# Mutating a minibinder against a Bacteroides DUF2141 protein

The target is a DUF2141 domain-containing protein from unclassified Bacteroides.

Target sequence: MSGQSATLTIEITKIRFEKGWIRLGLYNHPDQFPVNPSRTYDFRKTSLKDGMMEIILDDILPGTYAISLLDDVNGNDQMDYKLVKIPGEGFGFSNNIKPGLKHPPYDQCSFLIPEGQYRIRIEMQYFGKKT

Starting binder: SEEEEEDKEIEALAKRLDEAERALEAAAESAAGSGGDDEEELASLIYLAWAAIIRLIFDLPDLRRRLRNRRRERERERERERES

Structure prediction before any mutation:
Amino acid sequence: MSGQSATLTIEITKIRFEKGWIRLGLYNHPDQFPVNPSRTYDFRKTSLKDGMMEIILDDILPGTYAISLLDDVNGNDQMDYKLVKIPGEGFGFSNNIKPGLKHPPYDQCSFLIPEGQYRIRIEMQYFGKKT
Amino acid sequence: SEEEEEDKEIEALAKRLDEAERALEAAAESAAGSGGDDEEELASLIYLAWAAIIRLIFDLPDLRRRLRNRRRERERERERERES
């Protein structure tokens, strides 16, 4: 157990807003996806480079996982965006699956994290229209 | 019991998540009957439903913690009222 370890680097791209946080859900079982992540993490957006940010997760047991992301732009100025029609917040899923009428299946979002270093890329998705 | 009431509230939030998914299906069926511009409208509805669903996924643990804190606060208030 203690001799097996993975480090996962997550490159998040197309982040539209510099304020707020990236929230990450990590799932290691299909029954939890997407409602009950095994772990959640909050990362303050401190330095974006062309809409890109890296997140590093240490001490991951090798295995199969899925990831969900939320771009939580929530500032004091954004009180009206707490309604159901919130156009500023983005989301993402591992393997860049775009959800349809149902939540994406876990097996389409899942990926294997091997022992050692591993890197994935997830694109943030936003409501596309702007007035 | 305290745990039972909190579990009911978490279940209610999970039901809202299921209802958001079903509302997406209903909106898609309605849009499918309307014509050519429905693809953009459907994509917008899918996005909005999933943004709401993802937000709720992250808010549930925080809501559980806040509900526990409110329950403890009400219990302390009832104790003070009985002493006065």

Every structure and effect described here comes from computational prediction, not measurement.

## 1. L48→A and F58→V

Q: Binder residues L48 and F58 lie in helix 2, with unknown contacts because the starting design cannot be placed reliably on the target. Is predicted binding weaker or stronger with L48→A and F58→V?

A: Weaker. This mutant cannot be placed either. Both mutations remove hydrophobic surface, which may account for the loss.

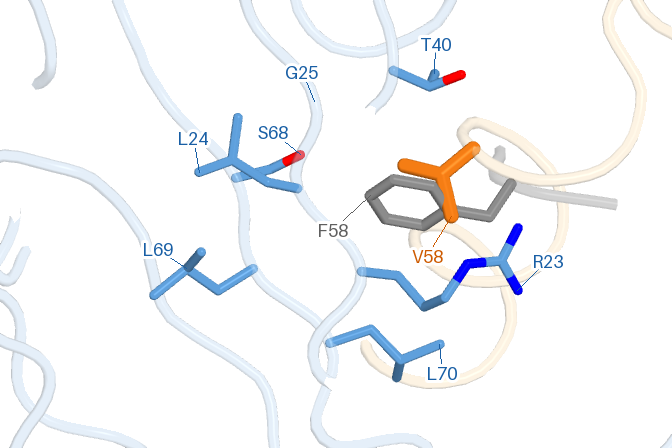
F58→V near target R23, L24 and L70, with the old side chain gray, the new one orange and target residues blue. Each close-up shows one of several predicted models, with close polar atoms joined by dashes; the text follows the consensus of the predictions, so the two can differ.

## 2. A52→P and I54→P

Q: Where is a mutant with A52→P and I54→P, both in helix 2, predicted to stand against the parent sequence, meaning the best design so far?

A: Behind it, still without a dependable pose. Proline lacks the backbone NH that helical hydrogen bonding needs, so the pair probably distorts the helix.

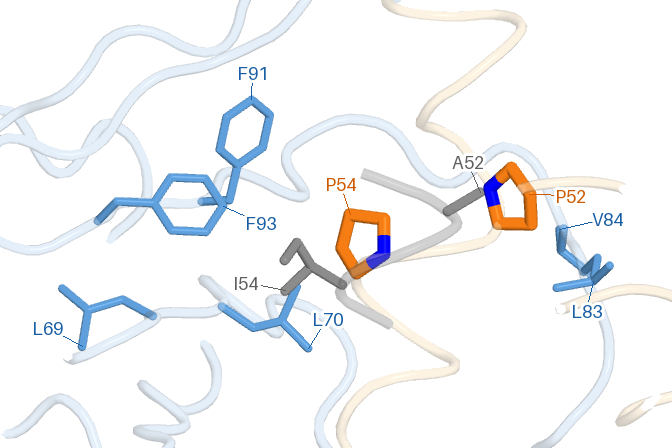
A52→P and I54→P with target L70, V84, F91 and F93.

## 3. R55→K

Q: Does R55→K, exchanging one positive side chain for another in helix 2, improve predicted binding?

A: No, it is roughly neutral. The pose remains uncertain, leaving no contacts to interpret, and the starting design stays.

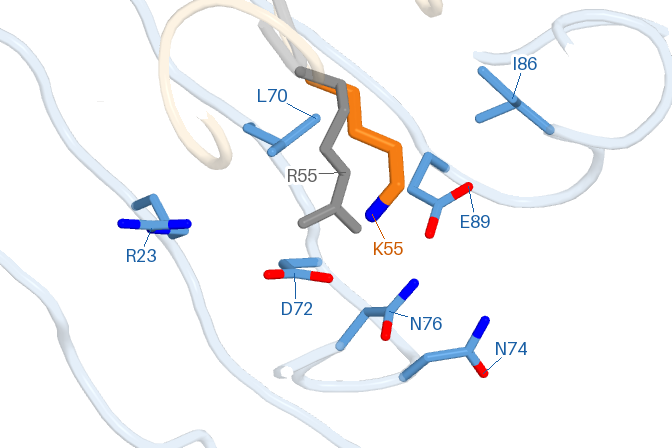
R55→K with target L70, D72 and E89.

## 4. P61→Q

Q: Binder P61 also sits in helix 2, its partners unknown. Does P61→Q leave predicted binding unchanged?

A: No, it rises sharply, and this mutant becomes the parent sequence. The binder now has a credible pose, with Q61 resting against target P37 and T40. Removing proline plausibly lets the helix form properly, which may matter more than glutamine's own contacts.

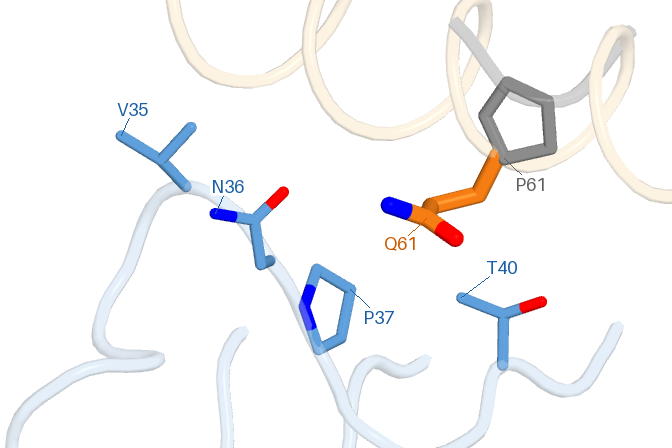
P61→Q with target N36, P37 and T40.

## 5. A28→N and I46→L

Q: Binder A28 in helix 1 touches target L101, while I46 in helix 2 meets target G100 and L101. Do A28→N and I46→L make modelled binding tighter or looser?

A: Looser. Both new residues keep those partners, but binder A51 loses target F91, and binder I57 loses target P37. Polar asparagine may suit this hydrophobic spot poorly, or leucine's shape may shift the helix; the two effects cannot be separated.

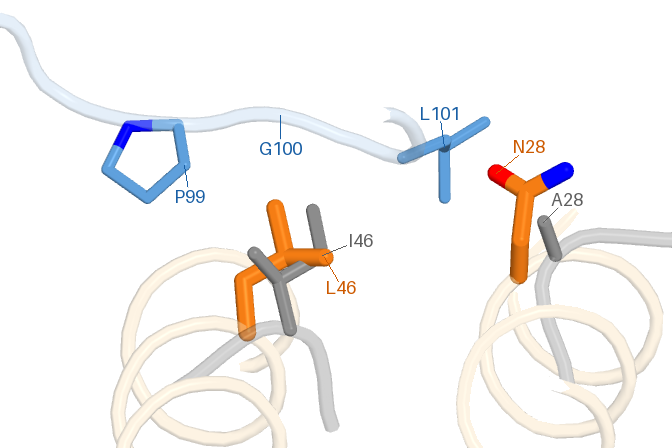
A28→N and I46→L with target P99, G100 and L101.

## 6. I57→V and D62→A

Q: In helix 2, I57 lies against target P34, V35 and P37, while D62 forms a salt bridge with target R23 but sits near the target's negative D42. Is binding expected to be weaker or stronger with I57→V and D62→A?

A: Stronger, and both mutations are carried forward. V57 keeps target V35 and P37, A62 only grazes target R23, and binder F58 gains a backbone hydrogen bond to that arginine. Binder R64 loses its hydrogen bond to target N36, while binder R65 no longer crowds the similarly charged R23. Relief of repulsion may outweigh the lost bonds, though neither mutation is tested alone.

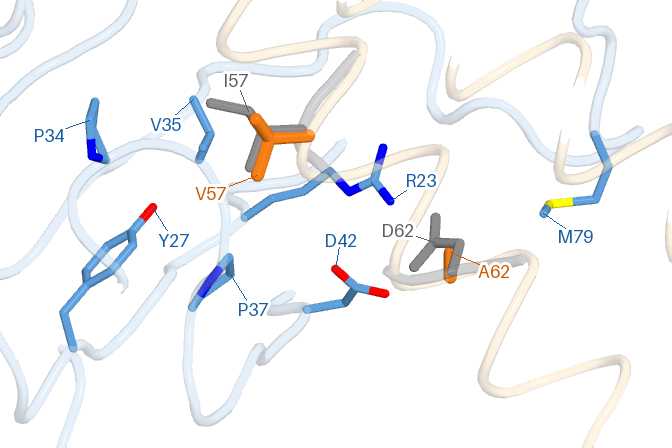
I57→V and D62→A with target R23, V35, P37 and D42.

## 7. R55→K

Q: Binder R55 now forms salt bridges with target D72 and E89 and leans on target L70 and I86. Where does R55→K stand against the parent sequence in predicted binding?

A: Level with it, so arginine stays. Lysine keeps both salt bridges and the L70 contact, although it lies near the target's positive R23. Either basic side chain seems able to serve the acidic pair.

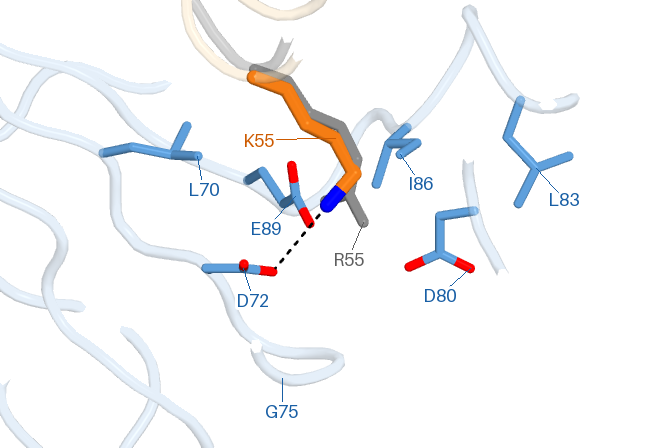
R55→K with target L70, D72, I86 and E89.

## 8. L63→A

Q: Binder L63 in helix 2 just brushes target M79. Does L63→A improve computed binding?

A: No, it makes little difference and is not kept. Alanine has no lasting contact with the target, suggesting that leucine's light touch contributes little.

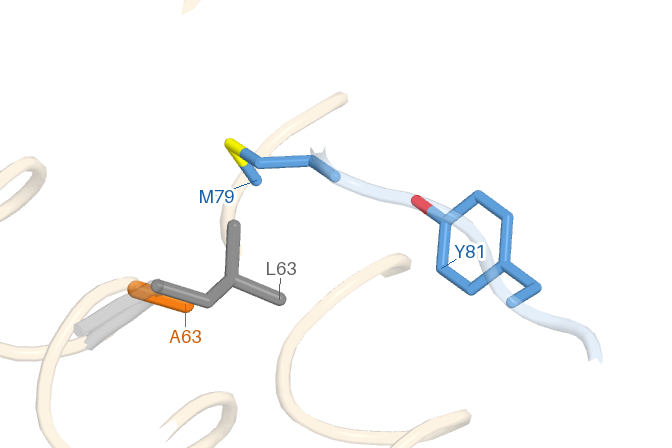
L63→A with target M79 and Y81.

## 9. Y47→F and F58→Y

Q: In helix 2, Y47 hydrogen-bonds to the backbone of target E89 and nestles against target F91, Y126 and F127. Binder F58 covers target R23, L24, G25, T40 and L70. Do Y47→F and F58→Y leave predicted binding unchanged?

A: No, it falls steeply. F47 keeps its aromatic neighbours but loses the hydrogen bond. Y58 hydrogen-bonds to target S68 and to the backbone of target R23, G25 and S68. Those bonds may not repay the cost of stripping water from a hydroxyl and fitting it into a snug site, but either mutation could be responsible.

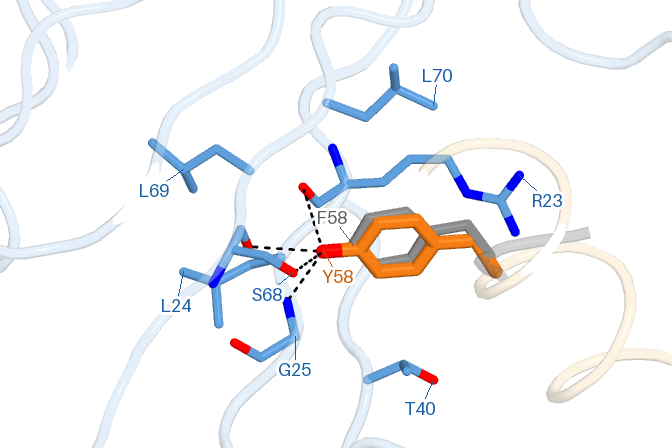
F58→Y with target R23, G25, S68 and L70.

## 10. Y47→V

Q: Y47→V removes both the hydroxyl that reaches target E89 and the ring that meets the target's aromatic patch. Is this mutant predicted to bind more tightly or more loosely?

A: Neither, and the parent sequence stays. Valine still touches target F91, Y126 and F127, and binder L48 picks up F127 too. The hydrogen bond appears dispensable, which points to F58→Y as the likelier problem in mutant 9.

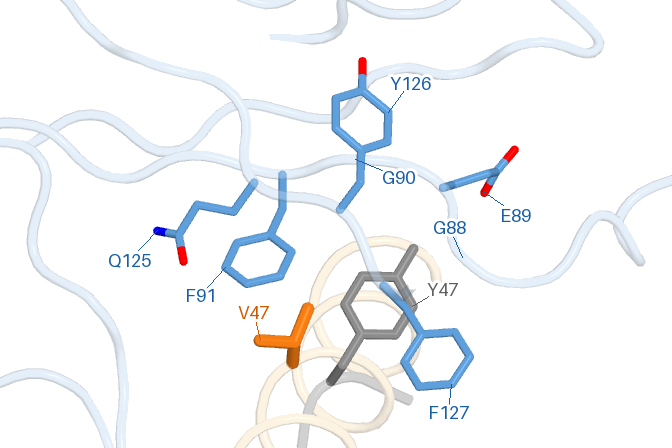
Y47→V with target E89, F91, Y126 and F127.

## 11. I46→R and Y47→H

Q: Binder I46 rests on target G100 and L101, and its neighbour Y47 on the aromatic patch. Is modelled binding weaker or stronger with I46→R and Y47→H?

A: Neither, so this pair is set aside. R46 keeps both loop contacts, perhaps through its hydrocarbon stem. H47 reproduces tyrosine's packing and its hydrogen bond to the backbone of target E89.

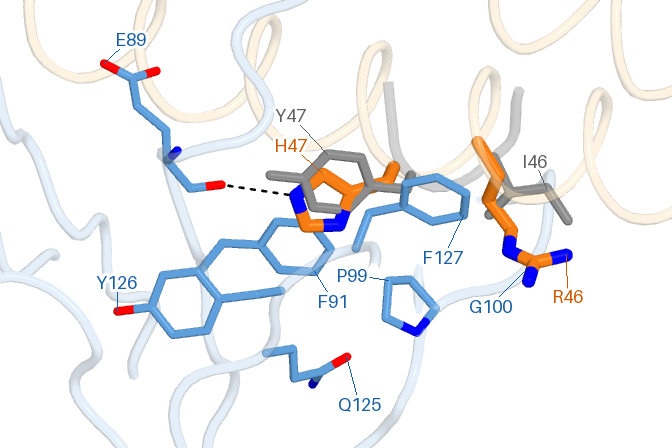
I46→R and Y47→H with target E89, F91, G100 and Y126.

## 12. L48→E and F58→D

Q: Binder L48 has no consistent target partner, whereas F58 lies across the target's strands around G25 and L70. Where is a mutant with L48→E and F58→D predicted to stand?

A: Far behind the parent sequence, with no reliable placement on the target. Putting a charge where the phenyl ring sits is the likeliest cause, although E48 may contribute.

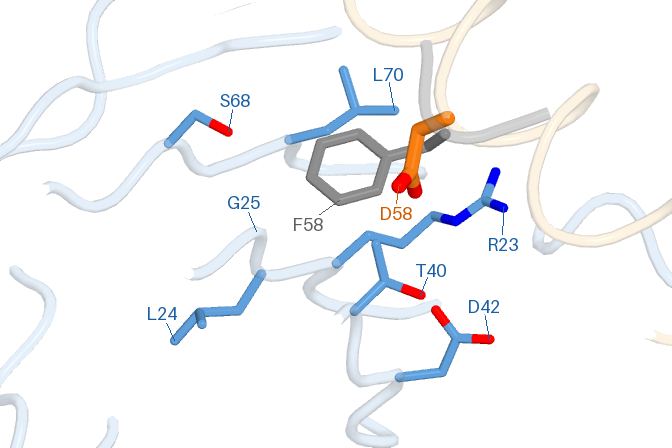
F58→D, overlaid on the pose of the parent sequence, with target R23, G25, T40 and L70.

## 13. S44→L, Y47→H, I54→L and S84→Q

Q: Along helix 2, S44 touches target F127, Y47 meets the aromatic patch, and I54 contacts target L70, F91 and F93. The binder's terminal S84 has no regular partner. Do S44→L, Y47→H, I54→L and S84→Q improve predicted binding?

A: Yes, and all four enter the parent sequence. L44 lies against target F127, H47 retains tyrosine's contacts, L54 keeps target F91 and F93 but not L70, and Q84 stays free. Leucine at 44 may offer F127 more hydrophobic surface, but the contacts do not single out a cause.

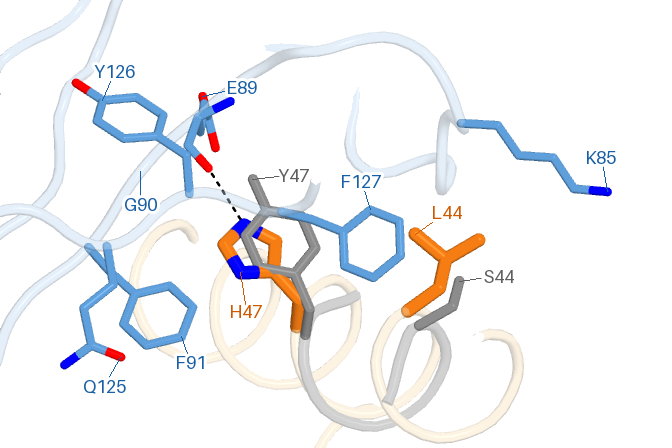
S44→L and Y47→H with target E89, F91, Y126 and F127.

## 14. E40→A, W50→G, D59→N and R65→D

Q: In helix 2, W50 sits among target P34, F91, F93, P99, H103 and P104 and hydrogen-bonds to the backbone of target G100. Binder E40 skims target F127, binder D59 forms a salt bridge with target R23, and binder R65 hydrogen-bonds to target T40. Do E40→A, W50→G, D59→N and R65→D leave computed binding unchanged?

A: No, it drops greatly, and the pose becomes uncertain. W50→G is the main suspect, since glycine would leave a large hydrophobic cavity and loosen the helix, but the other mutations may share the blame.

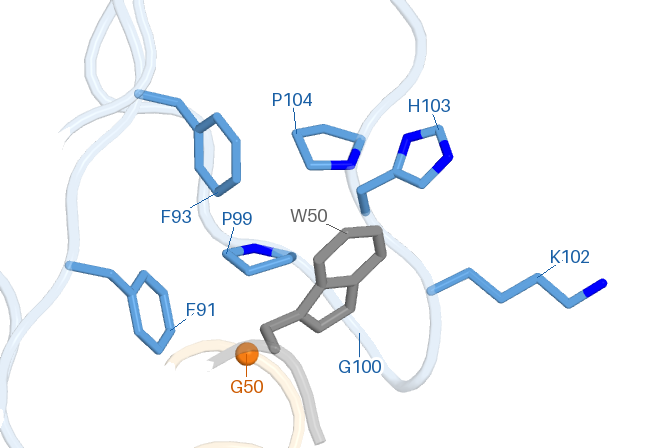
W50→G with target F91, F93, P99, G100 and H103.

## 15. R55→K

Q: Binder R55 still pairs with target D72 and E89, and now touches target M79 and lies near target R23. Does R55→K make predicted binding tighter or looser here?

A: Neither, and arginine again stays. Lysine trades M79 for target L70 and avoids R23. Both salt bridges persist, which fits the small effect of this conservative swap.

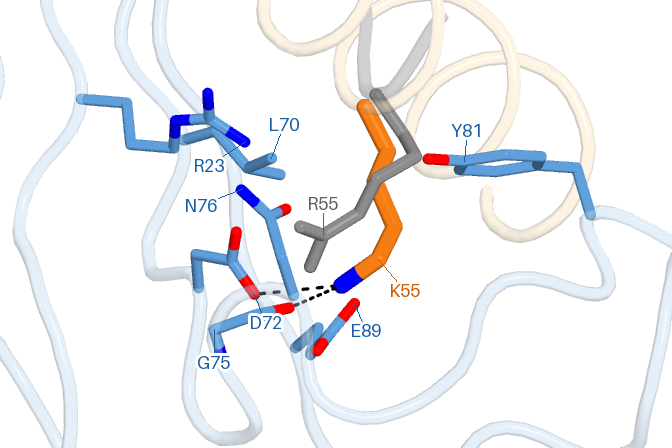
R55→K with target R23, L70, D72 and E89.

## 16. R55→A, D59→N, Q61→H and R70→A

Q: In helix 2, R55 and D59 make their salt bridges, Q61 touches target P37 and T40, and binder R70 has no stable target contact. Is predicted binding weaker or stronger with R55→A, D59→N, Q61→H and R70→A?

A: Neither, so the parent sequence is retained. A55 gives up both salt bridges, N59 holds target R23 by a hydrogen bond, and H61 keeps only target T40. Unless the mutations offset one another, these charge pairs seem to add little, perhaps because water competes for them. The result also makes D59→N a less likely culprit in mutant 14.

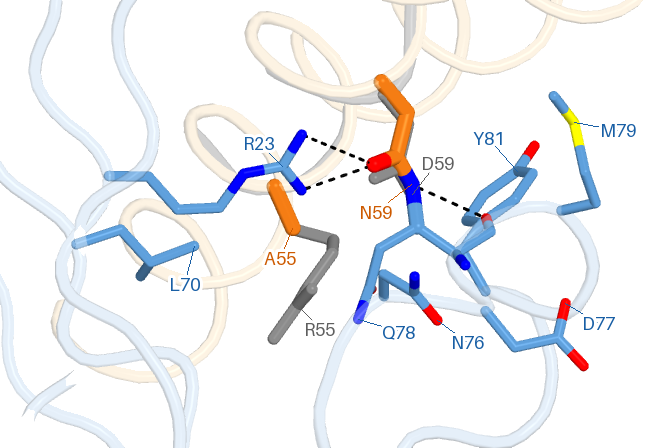
R55→A and D59→N with target R23, L70 and M79.

## What this target wants from a binder

The best design is mutant 13, predicted to bind far better than the start. It carries S44→L, Y47→H, I54→L, I57→V, P61→Q, D62→A and S84→Q.

Final binder: SEEEEEDKEIEALAKRLDEAERALEAAAESAAGSGGDDEEELALLIHLAWAAILRLVFDLQALRRRLRNRRREREREREREREQ

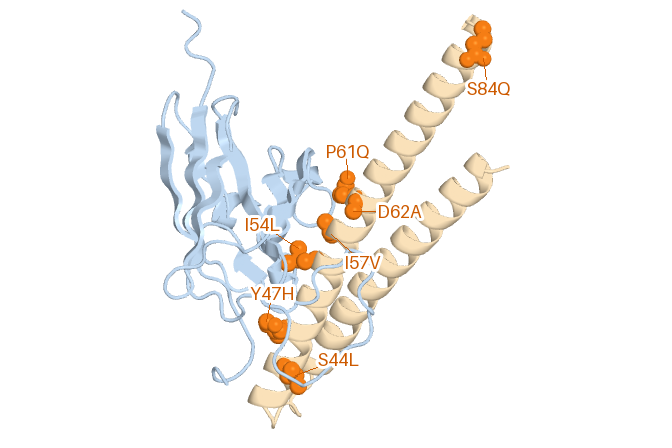
The final complex, with the target pale blue, the binder pale orange and side chains that differ from the start as orange spheres.

The predictions favor an unbroken helix 2 with two apparent aromatic anchors: W50 between target F91, F93 and the P99–P104 loop, and F58 on the strands around target G25 and L70. Hydrophobic side chains support them, with binder L44 on target F127, L54 on target F91 and F93, and V57 on target V35 and P37. Helix 1 adds L24 and A28 against target L101.

Binder position 47 accepts tyrosine, histidine or valine, so packing seems to matter more there than hydrogen bonding. Position 55 takes arginine or lysine, and even alanine alongside other mutations. Glutamine suits position 61, and a small neutral residue appears to suit 62, near target D42.

The predictions argue against proline in helix 2, most directly at 61. On the evidence of combined mutations, they also disfavor removing the ring of W50 or making F58 smaller, more polar or charged.